# Fitting an antibody to a helix-turn-helix domain

A methionine projects from a helix of the target, a helix-turn-helix domain from Eubacteriales, into a cluster of antibody side chains. The binder is an antibody Fv with a heavy and a light chain. Every structure and every gain or loss in binding here comes from computation, not experiment.

Target sequence: MAKVMVEVKQVDLKTFRQMFGIPEHTVQRWVHTKNFPAYKLGQKWYVDLKAFEKWRETEHANSYKYA

Starting design: VH: QVQLQQSGAELSKPGASVKMSCKASGYTFTLYSLHWIKQRPGQGLEWIGYIDPEEGVTEYNQNFKDKATLTADKSSSTAYMELSSLTSEDSAVYYCARLYPAFAYWGQGTTLTVSS VL: DIQLTQSPSSLAVSAGDNVTMSCKSSQSLLASDNGIIFLAWYQQKPGQSPKLLIYWASNLQSGVPDRFTGSGSGTDFTLTISRVQVEDLAIYYCHQNFDGHTFGGGTKLEIK

This is the structural model for those sequences.
């Protein structure tokens, strides 16, 4: 049995919503906000979890919702 | 540090309503959903629903759709749950909990006793 | 929709023993794109709120002793407690948030 913690670096939007309990339309607004740490690969959005933690600590979501 | 402070114990009569609170501190209230969980004496845990405090959007377990109403006040970082048409089956401890990475943070619980 | 079945419903062991308990999901809890498994384990001591032990099947929550180990994939999950101590007397619950939220019925651990 492994005791080593697995670090997750990025997740798709569905997984991101499940992790944080965030409504879909909120997440859709966030990915179009300047400086929100997401990127598009093909047709799919992904969120960088480490950058997201920094984003919510330094920039606050409500300050950047409509950039 | 993250804290969830719940309101005190409630004693109610069948047919009444009760509203309990969960005050959050130590994190940005609007960035995380707040969940409510029921535990009857000697029983397991049953998820009631959540509220997204940013927009006031709620989701409910079907079993609680006509029983519980979730609201939040962003300015006071406080979530509320109202239980209506109380019966003895509503006697339980009710927890609020914040999701991420799972339910890592729980309130201390509010005990509701419904007696005739 | 997603049901979690825990076994055994209770067990009694001596201090120092290793224990294993099971949680089985009616559906896979694996997010295939990134390997995250949306299963968690909680400890609830008498008179207390639940305490998170393990998240995403195998990640140890901060402040939890490393004698607690979570494992499994997909639908079959195990919590193992090495060298059980008297303070481990509790009910242990599994929980999924892959689709909605469901808790297992719990496993009560007693120390002889």
């Amino acid at each position: 049995m492994a005791k080593v913690m697995v670090e997750v670096k990025q997740v798709d939007l569905k997984t991101f919503r499940q992790m944080f309990g965030i409504p879909e339309h909120t997440v859709q607004r966030w990915v179009h906000t300047k400086n929100f740490p997401a990127y598009k690969l093909g047709q799919k959005w992904y969120v960088d979890l480490k950058a997201f933690e920094k984003w919510r600590e330094t920039e606050h979501a409500n300050s950047y919702k409509y950039a | 540090q993250v804290q969830l402070q719940q309101s005190g114990a409630e004693l109610s009569k069948p047919g009444a309503s009760v509203k309990m609170s969960c005050k959050a501190s130590g994190y940005t209230f609007t960035l995380y959903s707040l969940h409510w969980i029921k535990q009857r004496p000697g029983q397991g845990l049953e998820w009631i629903g959540y509220i997204d405090p940013e927009e006031g959007v709620t989701e409910y377990n079907q079993n609680f759709k006509d029983k519980a109403t979730l609201t939040a006040d962003k300015s006071s970082s406080t979530a509320y749950m109202e239980l209506s048409s109380l019966t003895s089956e509503d006697s339980a401890v009710y927890y609020c909990a914040r999701l991420y990475p799972a339910f890592a943070y729980w309130g201390q619980g509010t005990t509701l006793t419904v007696s005739s | 929709d997603i049901q979690l079945t825990q076994s055994p419903s209770s067990l009694a062991v001596s201090a120092g023993d290793n224990v294993t308990m099971s949680c089985k999901s009616s559906q896979s809890l694996l997010a295939s794109d990134n390997g995250i498994i949306f299963l968690a384990w909680y400890q609830q001591k008498p008179g207390q709120s639940p305490k998170l032990l393990i998240y995403w099947a195998s990640n140890l929550q901060s402040g939890v002793p490393d004698r607690f180990t979570g494992s499994g994939s997909g639908t079959d999950f195990t919590l193992t407690i090495s060298r059980v101590q008297v303070e481990d007397l509790a009910i242990y619950y599994c929980h999924q948030n892959f689709d909605g939220h469901t808790f297992g019925g719990g496993t009560k651990l007693e120390i002889k």

Numbering runs sequentially along each chain, without an antibody scheme. The methionine, target M19, starts out against light I36, F38 and W56 and heavy Y100. Its helix leads through a turn, target G21 to P23, into a helix bearing target H25, T26, R29 and W30. Each trial edits the baseline, the best design so far, and is judged against it. Edits carry forward only when they produce a new baseline.

## Heavy CDR-H1 and its neighbours

Trial 1. What does heavy S33->V do in CDR-H1?

Result: The design ranks worse. Serine rests against target G21 and hydrogen-bonds to its backbone. Valine replaces the hydroxyl with a branched hydrocarbon, probably a poor partner for exposed backbone. The new complex is too uncertain to show its contacts.

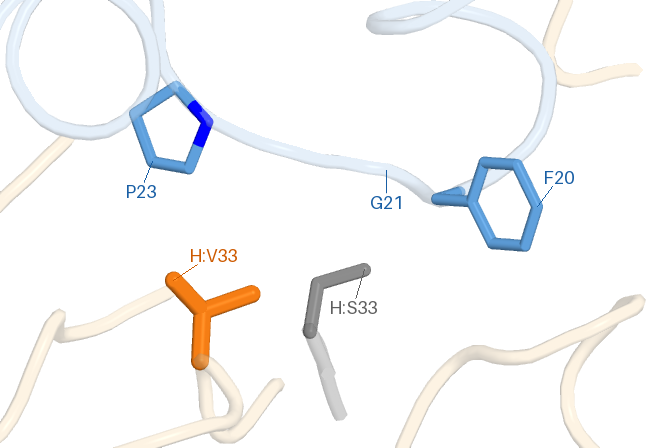
Heavy S33->V beside target F20, G21 and P23, with the old side chain gray, the new one orange and target residues blue. In every panel, a dashed line is a polar contact in that particular model; only those that persist from model to model count as bonds in the text.

Trial 2. How does heavy L31->D, in the same loop, fare?

Result: Predicted binding is far stronger, and this becomes the baseline. Leucine lies against target W30 and R56. Aspartate instead forms a salt bridge with target R29 and touches target T26, to which its backbone hydrogen-bonds.

The antibody also repositions. Heavy Y32 leaves target R56 for W30, heavy D52 and E54 engage target H25, and heavy S33 loses its hydrogen bond. The gain plausibly reflects both the charge pairing and this new arrangement.

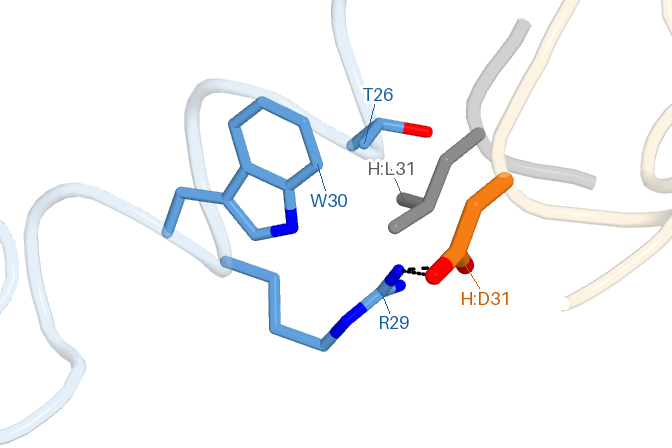
Heavy L31->D near target T26, R29 and W30, with the old binder laid onto the new pose.

Trial 3. What follows from heavy G26->W + D31->L + Y100->L, spanning CDR-H1 and CDR-H3?

Result: The combination ranks far worse. Heavy L31 keeps the contacts with target T26 but cannot form the salt bridge. Heavy L100 retains target F20 and R56, yet loses target I22, F52 and a backbone hydrogen bond to R56. Heavy W26 newly reaches target Y66, and the antibody moves. The lost charge and lost ring are both plausible causes.

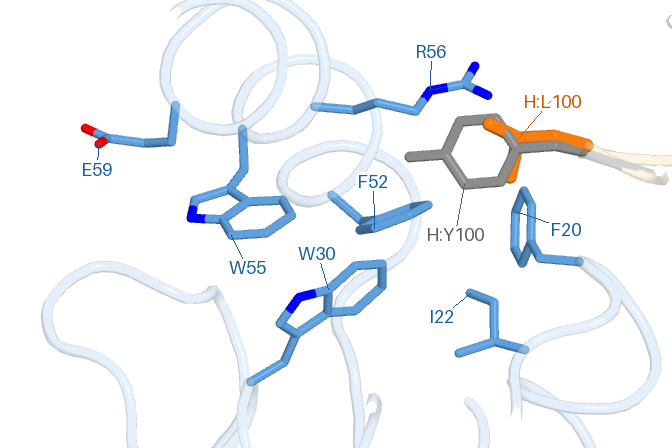
Heavy Y100->L among target F20, I22, F52 and R56.

Trial 4. What about heavy D31->E + Y32->R + Y105->K, in those same loops?

Result: It underperforms in silico. Glutamate preserves the salt bridge to target R29, arginine takes over tyrosine's contact with target W30, and heavy position 105 has no lasting target contact either way. Heavy Y100 loses its backbone hydrogen bond to target R56, but the contacts single out no edit as the cause.

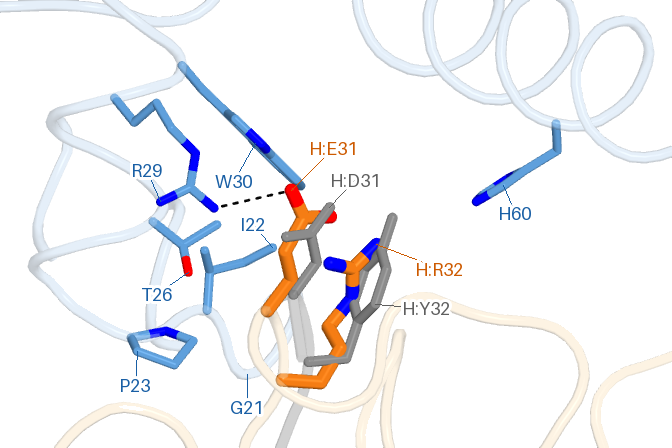
Heavy D31->E + Y32->R beside target T26, R29 and W30.

## Around target M19 and the turn

Trial 5. Does light I36->L, an isomer swap in CDR-L1, matter?

Result: It is predicted to be deleterious. Isoleucine touches target V8 and M19, whereas leucine reaches only M19, and heavy Y100 loses target I22. Moving the side-chain branch outward may spoil the local fit despite similar hydrophobicity.

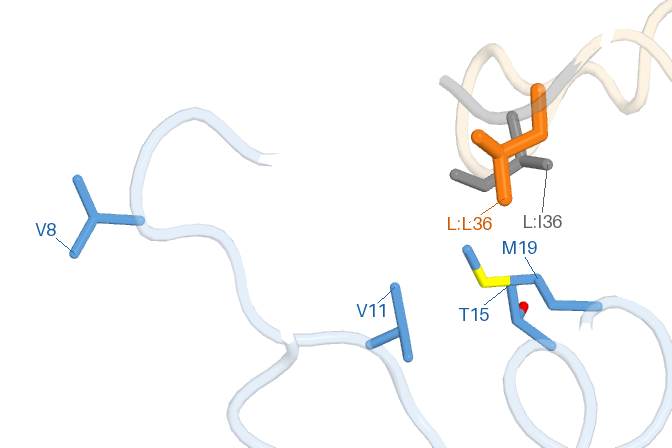
Light I36->L near target V8, V11, T15 and M19.

Trial 6. What happens with heavy L99->N in CDR-H3?

Result: Predicted binding is much weaker. Leucine sits against target G21, while asparagine only grazes target F20 and G21. Light N34 also loses target V11. Glycine leaves a flat surface that a hydrocarbon side chain probably covers better than a polar amide, which is costly to strip of water.

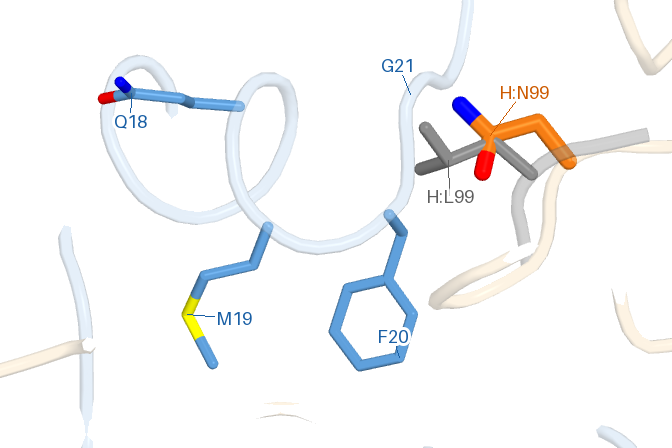
Heavy L99->N beside target F20 and G21.

Trial 7. How does heavy Y27->G + heavy Y32->E + light Y55->W, in CDR-H1 and the light framework, compare?

Result: It ranks far worse. Of the replaced tyrosines, only heavy Y32 steadily touches the target, at W30. Glutamate may suit that aromatic surface poorly, and the other edits could disturb loop support. Without a reliable model of the complex, these remain guesses.

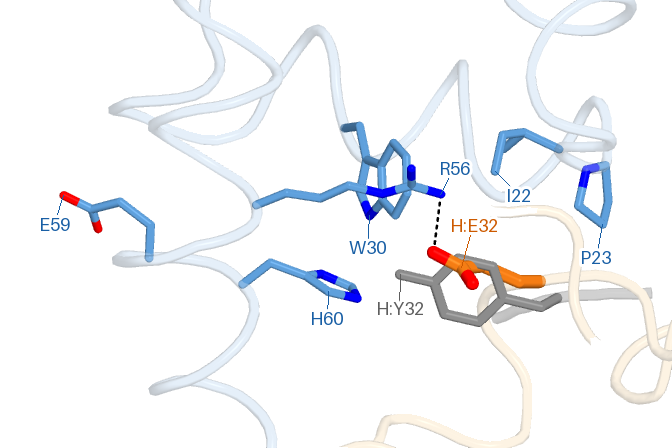
Heavy Y32->E near target I22, P23 and W30.

Trial 8. What comes of heavy S33->A + light F38->Y + light Y55->I, in CDR-H1, CDR-L1 and the framework?

Result: The set is predicted to be strongly deleterious. Alanine skims target G21 and P23 as serine does, tyrosine keeps phenylalanine's contacts with target Q18 and M19, and light position 55 remains without a regular target partner. Light N34 loses target V11, but the contacts hardly explain so large a drop.

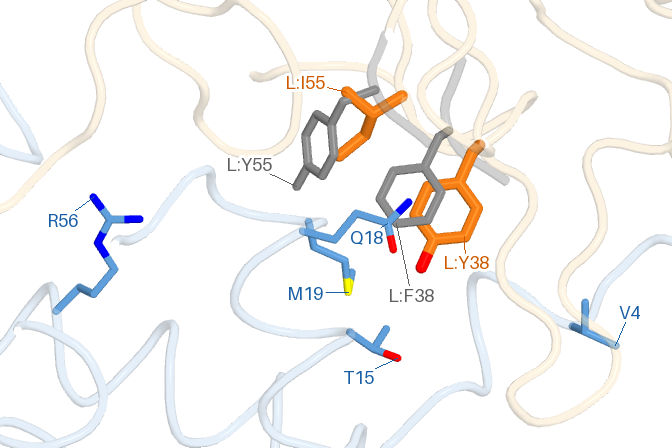
Light F38->Y + Y55->I with target T15, Q18, M19 and R56.

## Heavy CDR-H2 at target P23 and H25

Trial 9. What does heavy D52->Y do in CDR-H2?

Result: It underperforms badly in silico. Aspartate touches target P23 and hydrogen-bonds to target H25. Tyrosine gives up that bond and spreads across target I22, P23, T26 and W30. The antibody resettles, and heavy D31 trades target T26 and the R29 salt bridge for target R56. Broader packing apparently cannot repay the lost polar pairings.

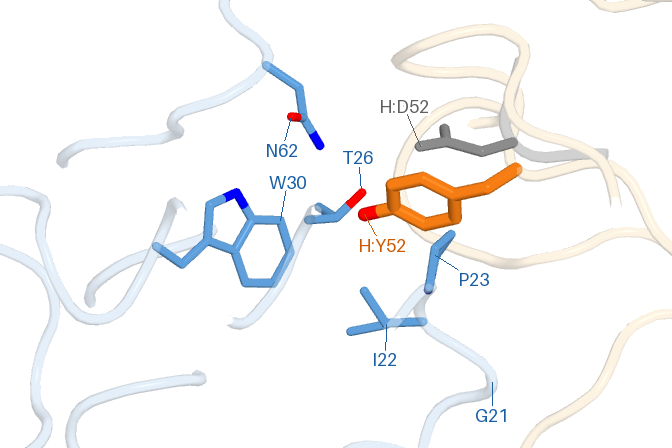
Heavy D52->Y near target I22, P23, T26 and W30, with the old binder laid onto the new pose.

Trial 10. And heavy G26->A + D52->H + L99->Y, one edit in each heavy CDR?

Result: Predicted binding is far weaker. The baseline uses heavy D52 at target P23 and H25 and heavy L99 at target G21, while heavy G26 has no stable contact. Larger rings might crowd the turn, but the edited antibody cannot be placed reliably enough to tell.

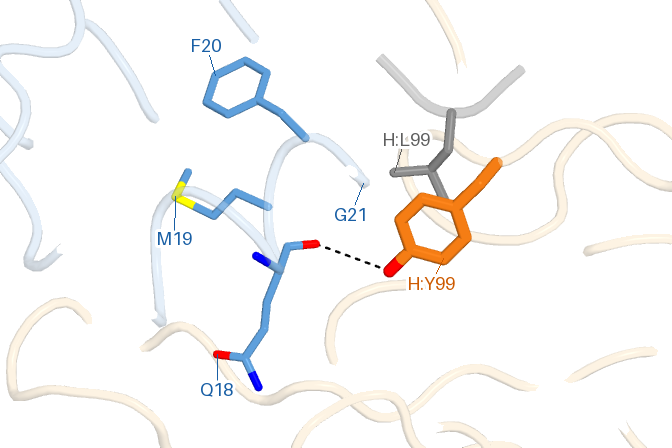
Heavy L99->Y beside target M19, F20 and G21.

Trial 11. How does heavy D52->V fare alone?

Result: It ranks far worse. Valine keeps target P23, but its side chain cannot hydrogen-bond to target H25. The antibody moves and heavy E55 bonds to that histidine instead, while heavy Y32 loses target W30 and heavy Y100 loses target I22. Together with the tyrosine variant, this suggests that aspartate helps set the whole binding orientation.

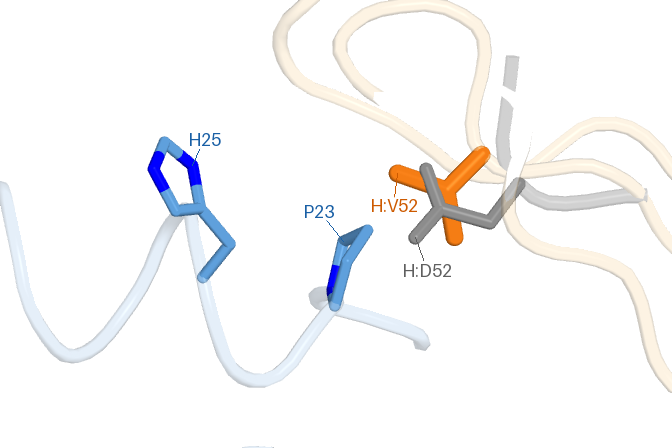
Heavy D52->V beside target P23 and H25.

## The side facing target E53 and R56

Trial 12. What is the effect of light N59->R in CDR-L2?

Result: It is predicted to be neutral, so the baseline stands. Asparagine makes no lasting contact, and arginine merely brushes target E53. Opposite charges probably gain little from such a loose encounter.

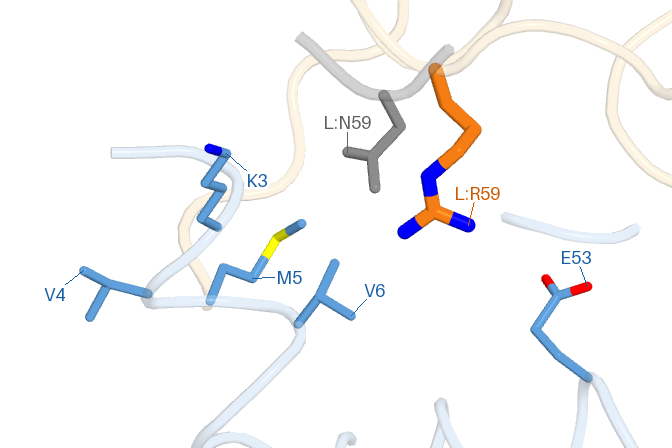
Light N59->R near target M5 and E53.

Trial 13. What about heavy Y27->W + R98->D + Y100->F, in CDR-H1 and CDR-H3?

Result: Predicted binding is weaker. Heavy Y100 lies against target F20, I22, F52 and R56, but phenylalanine keeps only R56, without the backbone hydrogen bond. Heavy W27 gains faint contact with target R56 and H60, and heavy position 98 stays unengaged. The missing hydroxyl may matter, or the charge reversal may reshape the loop.

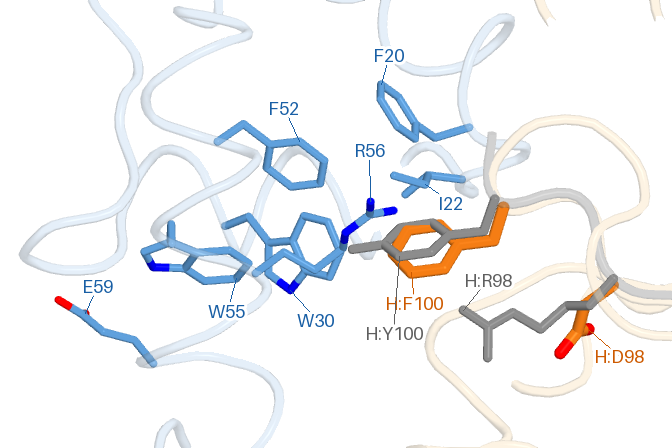
Heavy Y100->F + R98->D among target F20, I22, F52 and R56.

Trial 14. Where does heavy Y32->P + heavy Y100->F + light F38->G, in CDR-H1, CDR-H3 and CDR-L1, leave the design?

Result: It ranks far worse. In the baseline, these rings meet target W30, the patch around target F20, and target Q18 and M19, respectively. Proline and glycine remove aromatic surface and alter backbone flexibility, either of which could hurt. No trustworthy bound structure emerges to confirm this.

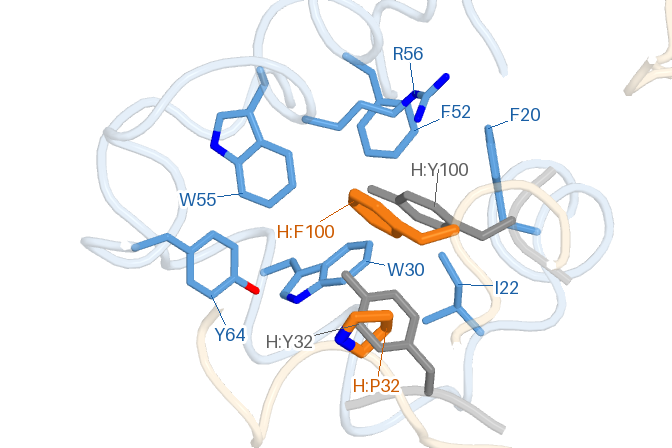
Heavy Y100->F + Y32->P near target F20, W30, F52 and R56.

## Along the target backbone from Q18 to P23

Trial 15. What does heavy S33->N + P101->G + Y105->W do across CDR-H1 and CDR-H3?

Result: It outperforms the baseline in silico and replaces it. Where serine only skims target G21 and P23, heavy N33 settles against both and makes a backbone-to-backbone hydrogen bond with G21. Heavy G101 exchanges proline's contact with target F20 for a similar bond with target M19, perhaps because glycine has the backbone NH that proline lacks.

Heavy W105, like the tyrosine before it, has no steady contact. Heavy T30 gains a backbone hydrogen bond to target H25, while heavy Y100 loses target I22 and F52 and now bonds to target R56 through its side chain. Backbone pairing is a plausible source of the gain, though no edit is tested alone.

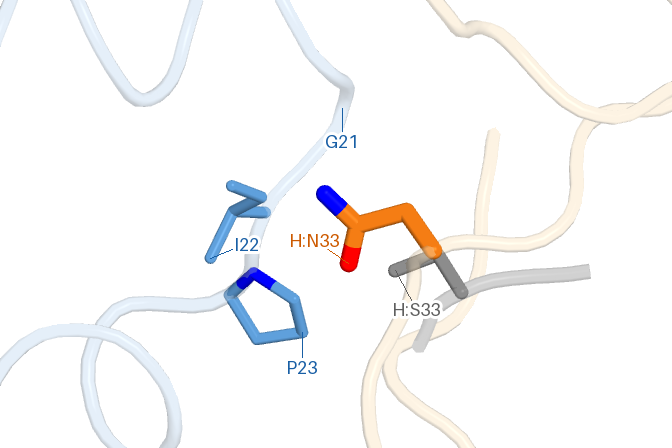
Heavy S33->N beside target G21, I22 and P23.

Trial 16. How does heavy E55->Y + heavy L99->I + light I36->V, in CDR-H2, CDR-H3 and CDR-L1, compare?

Result: It ranks about the same and is not kept. Tyrosine preserves the contact with target H25, and isoleucine those with target F20 and G21. Valine holds target M19 but loses V8, and heavy T30 loses its hydrogen bond. Unless the edits offset one another, losing target V8 is tolerable, so branching may better explain trial 5.

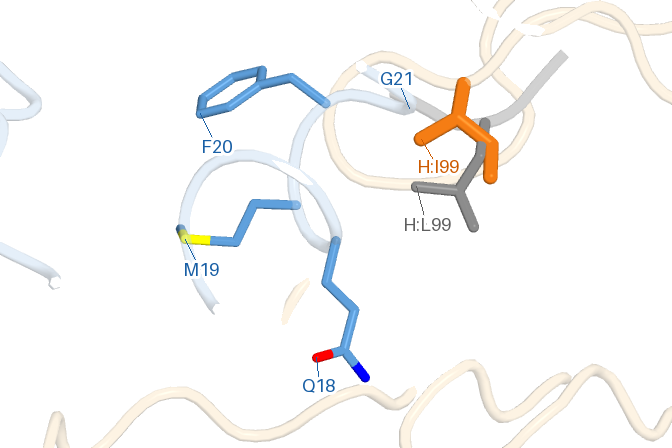
Heavy L99->I beside target F20 and G21.

Trial 17. What happens with heavy L99->I + light F38->Y + light N97->Y, in CDR-H3, CDR-L1 and CDR-L3?

Result: Predicted binding is much weaker. Heavy I99 again keeps target F20 and G21. Light Y38 holds target Q18 but loses M19, and light N34 loses target V11. Light Y97 retains its backbone hydrogen bond to target Q18 but lacks the bond from asparagine's side chain to that residue's backbone. Since heavy I99 also appears in a neutral trial, the light edits are the likelier causes.

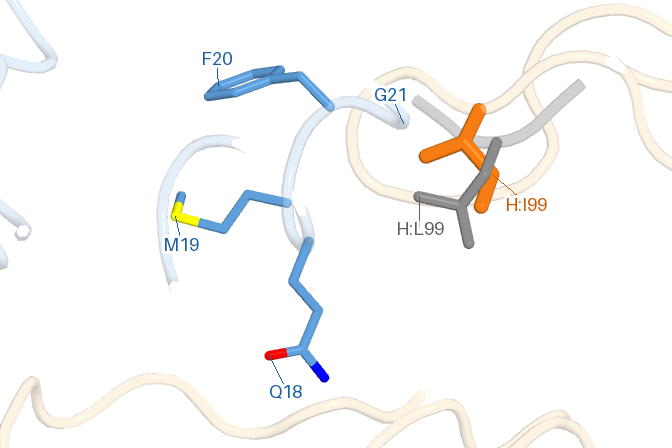
Heavy L99->I with target Q18, M19, F20 and G21.

## The whole interface

The best design carries heavy L31->D + S33->N + P101->G + Y105->W. It ranks far better than the start, and its interface is modelled with confidence.

Final design: VH: QVQLQQSGAELSKPGASVKMSCKASGYTFTDYNLHWIKQRPGQGLEWIGYIDPEEGVTEYNQNFKDKATLTADKSSSTAYMELSSLTSEDSAVYYCARLYGAFAWWGQGTTLTVSS VL: DIQLTQSPSSLAVSAGDNVTMSCKSSQSLLASDNGIIFLAWYQQKPGQSPKLLIYWASNLQSGVPDRFTGSGSGTDFTLTISRVQVEDLAIYYCHQNFDGHTFGGGTKLEIK

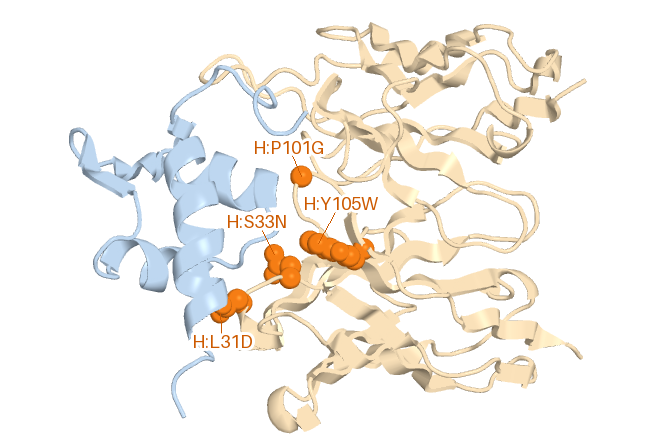
The final complex, with the target pale blue, the binder pale orange and side chains that differ from the start as orange spheres.

The predictions favor short acidic side chains facing the helix after the turn: heavy D31 for target R29, and heavy D52 for target H25. At the turn they favor an aliphatic residue at heavy 99. Heavy N33 and G101 pair with the target backbone, though their support comes only as a group with heavy W105.

The favored design keeps aromatic heavy Y32 against target W30, and heavy Y100 against target F20 and R56. It surrounds target M19 with beta-branched light I36 and aromatic light F38 and W56, while the amides of light N34 and N97 hydrogen-bond to target T15 and Q18.

The predictions argue against valine at heavy 33, valine or tyrosine at heavy 52, asparagine at heavy 99 and leucine at light 36. Combinations that replace heavy Y32, heavy Y100 or light F38 also consistently rank worse. Overall, they favor close backbone pairing and well-placed polar groups beside a preserved hydrophobic patch.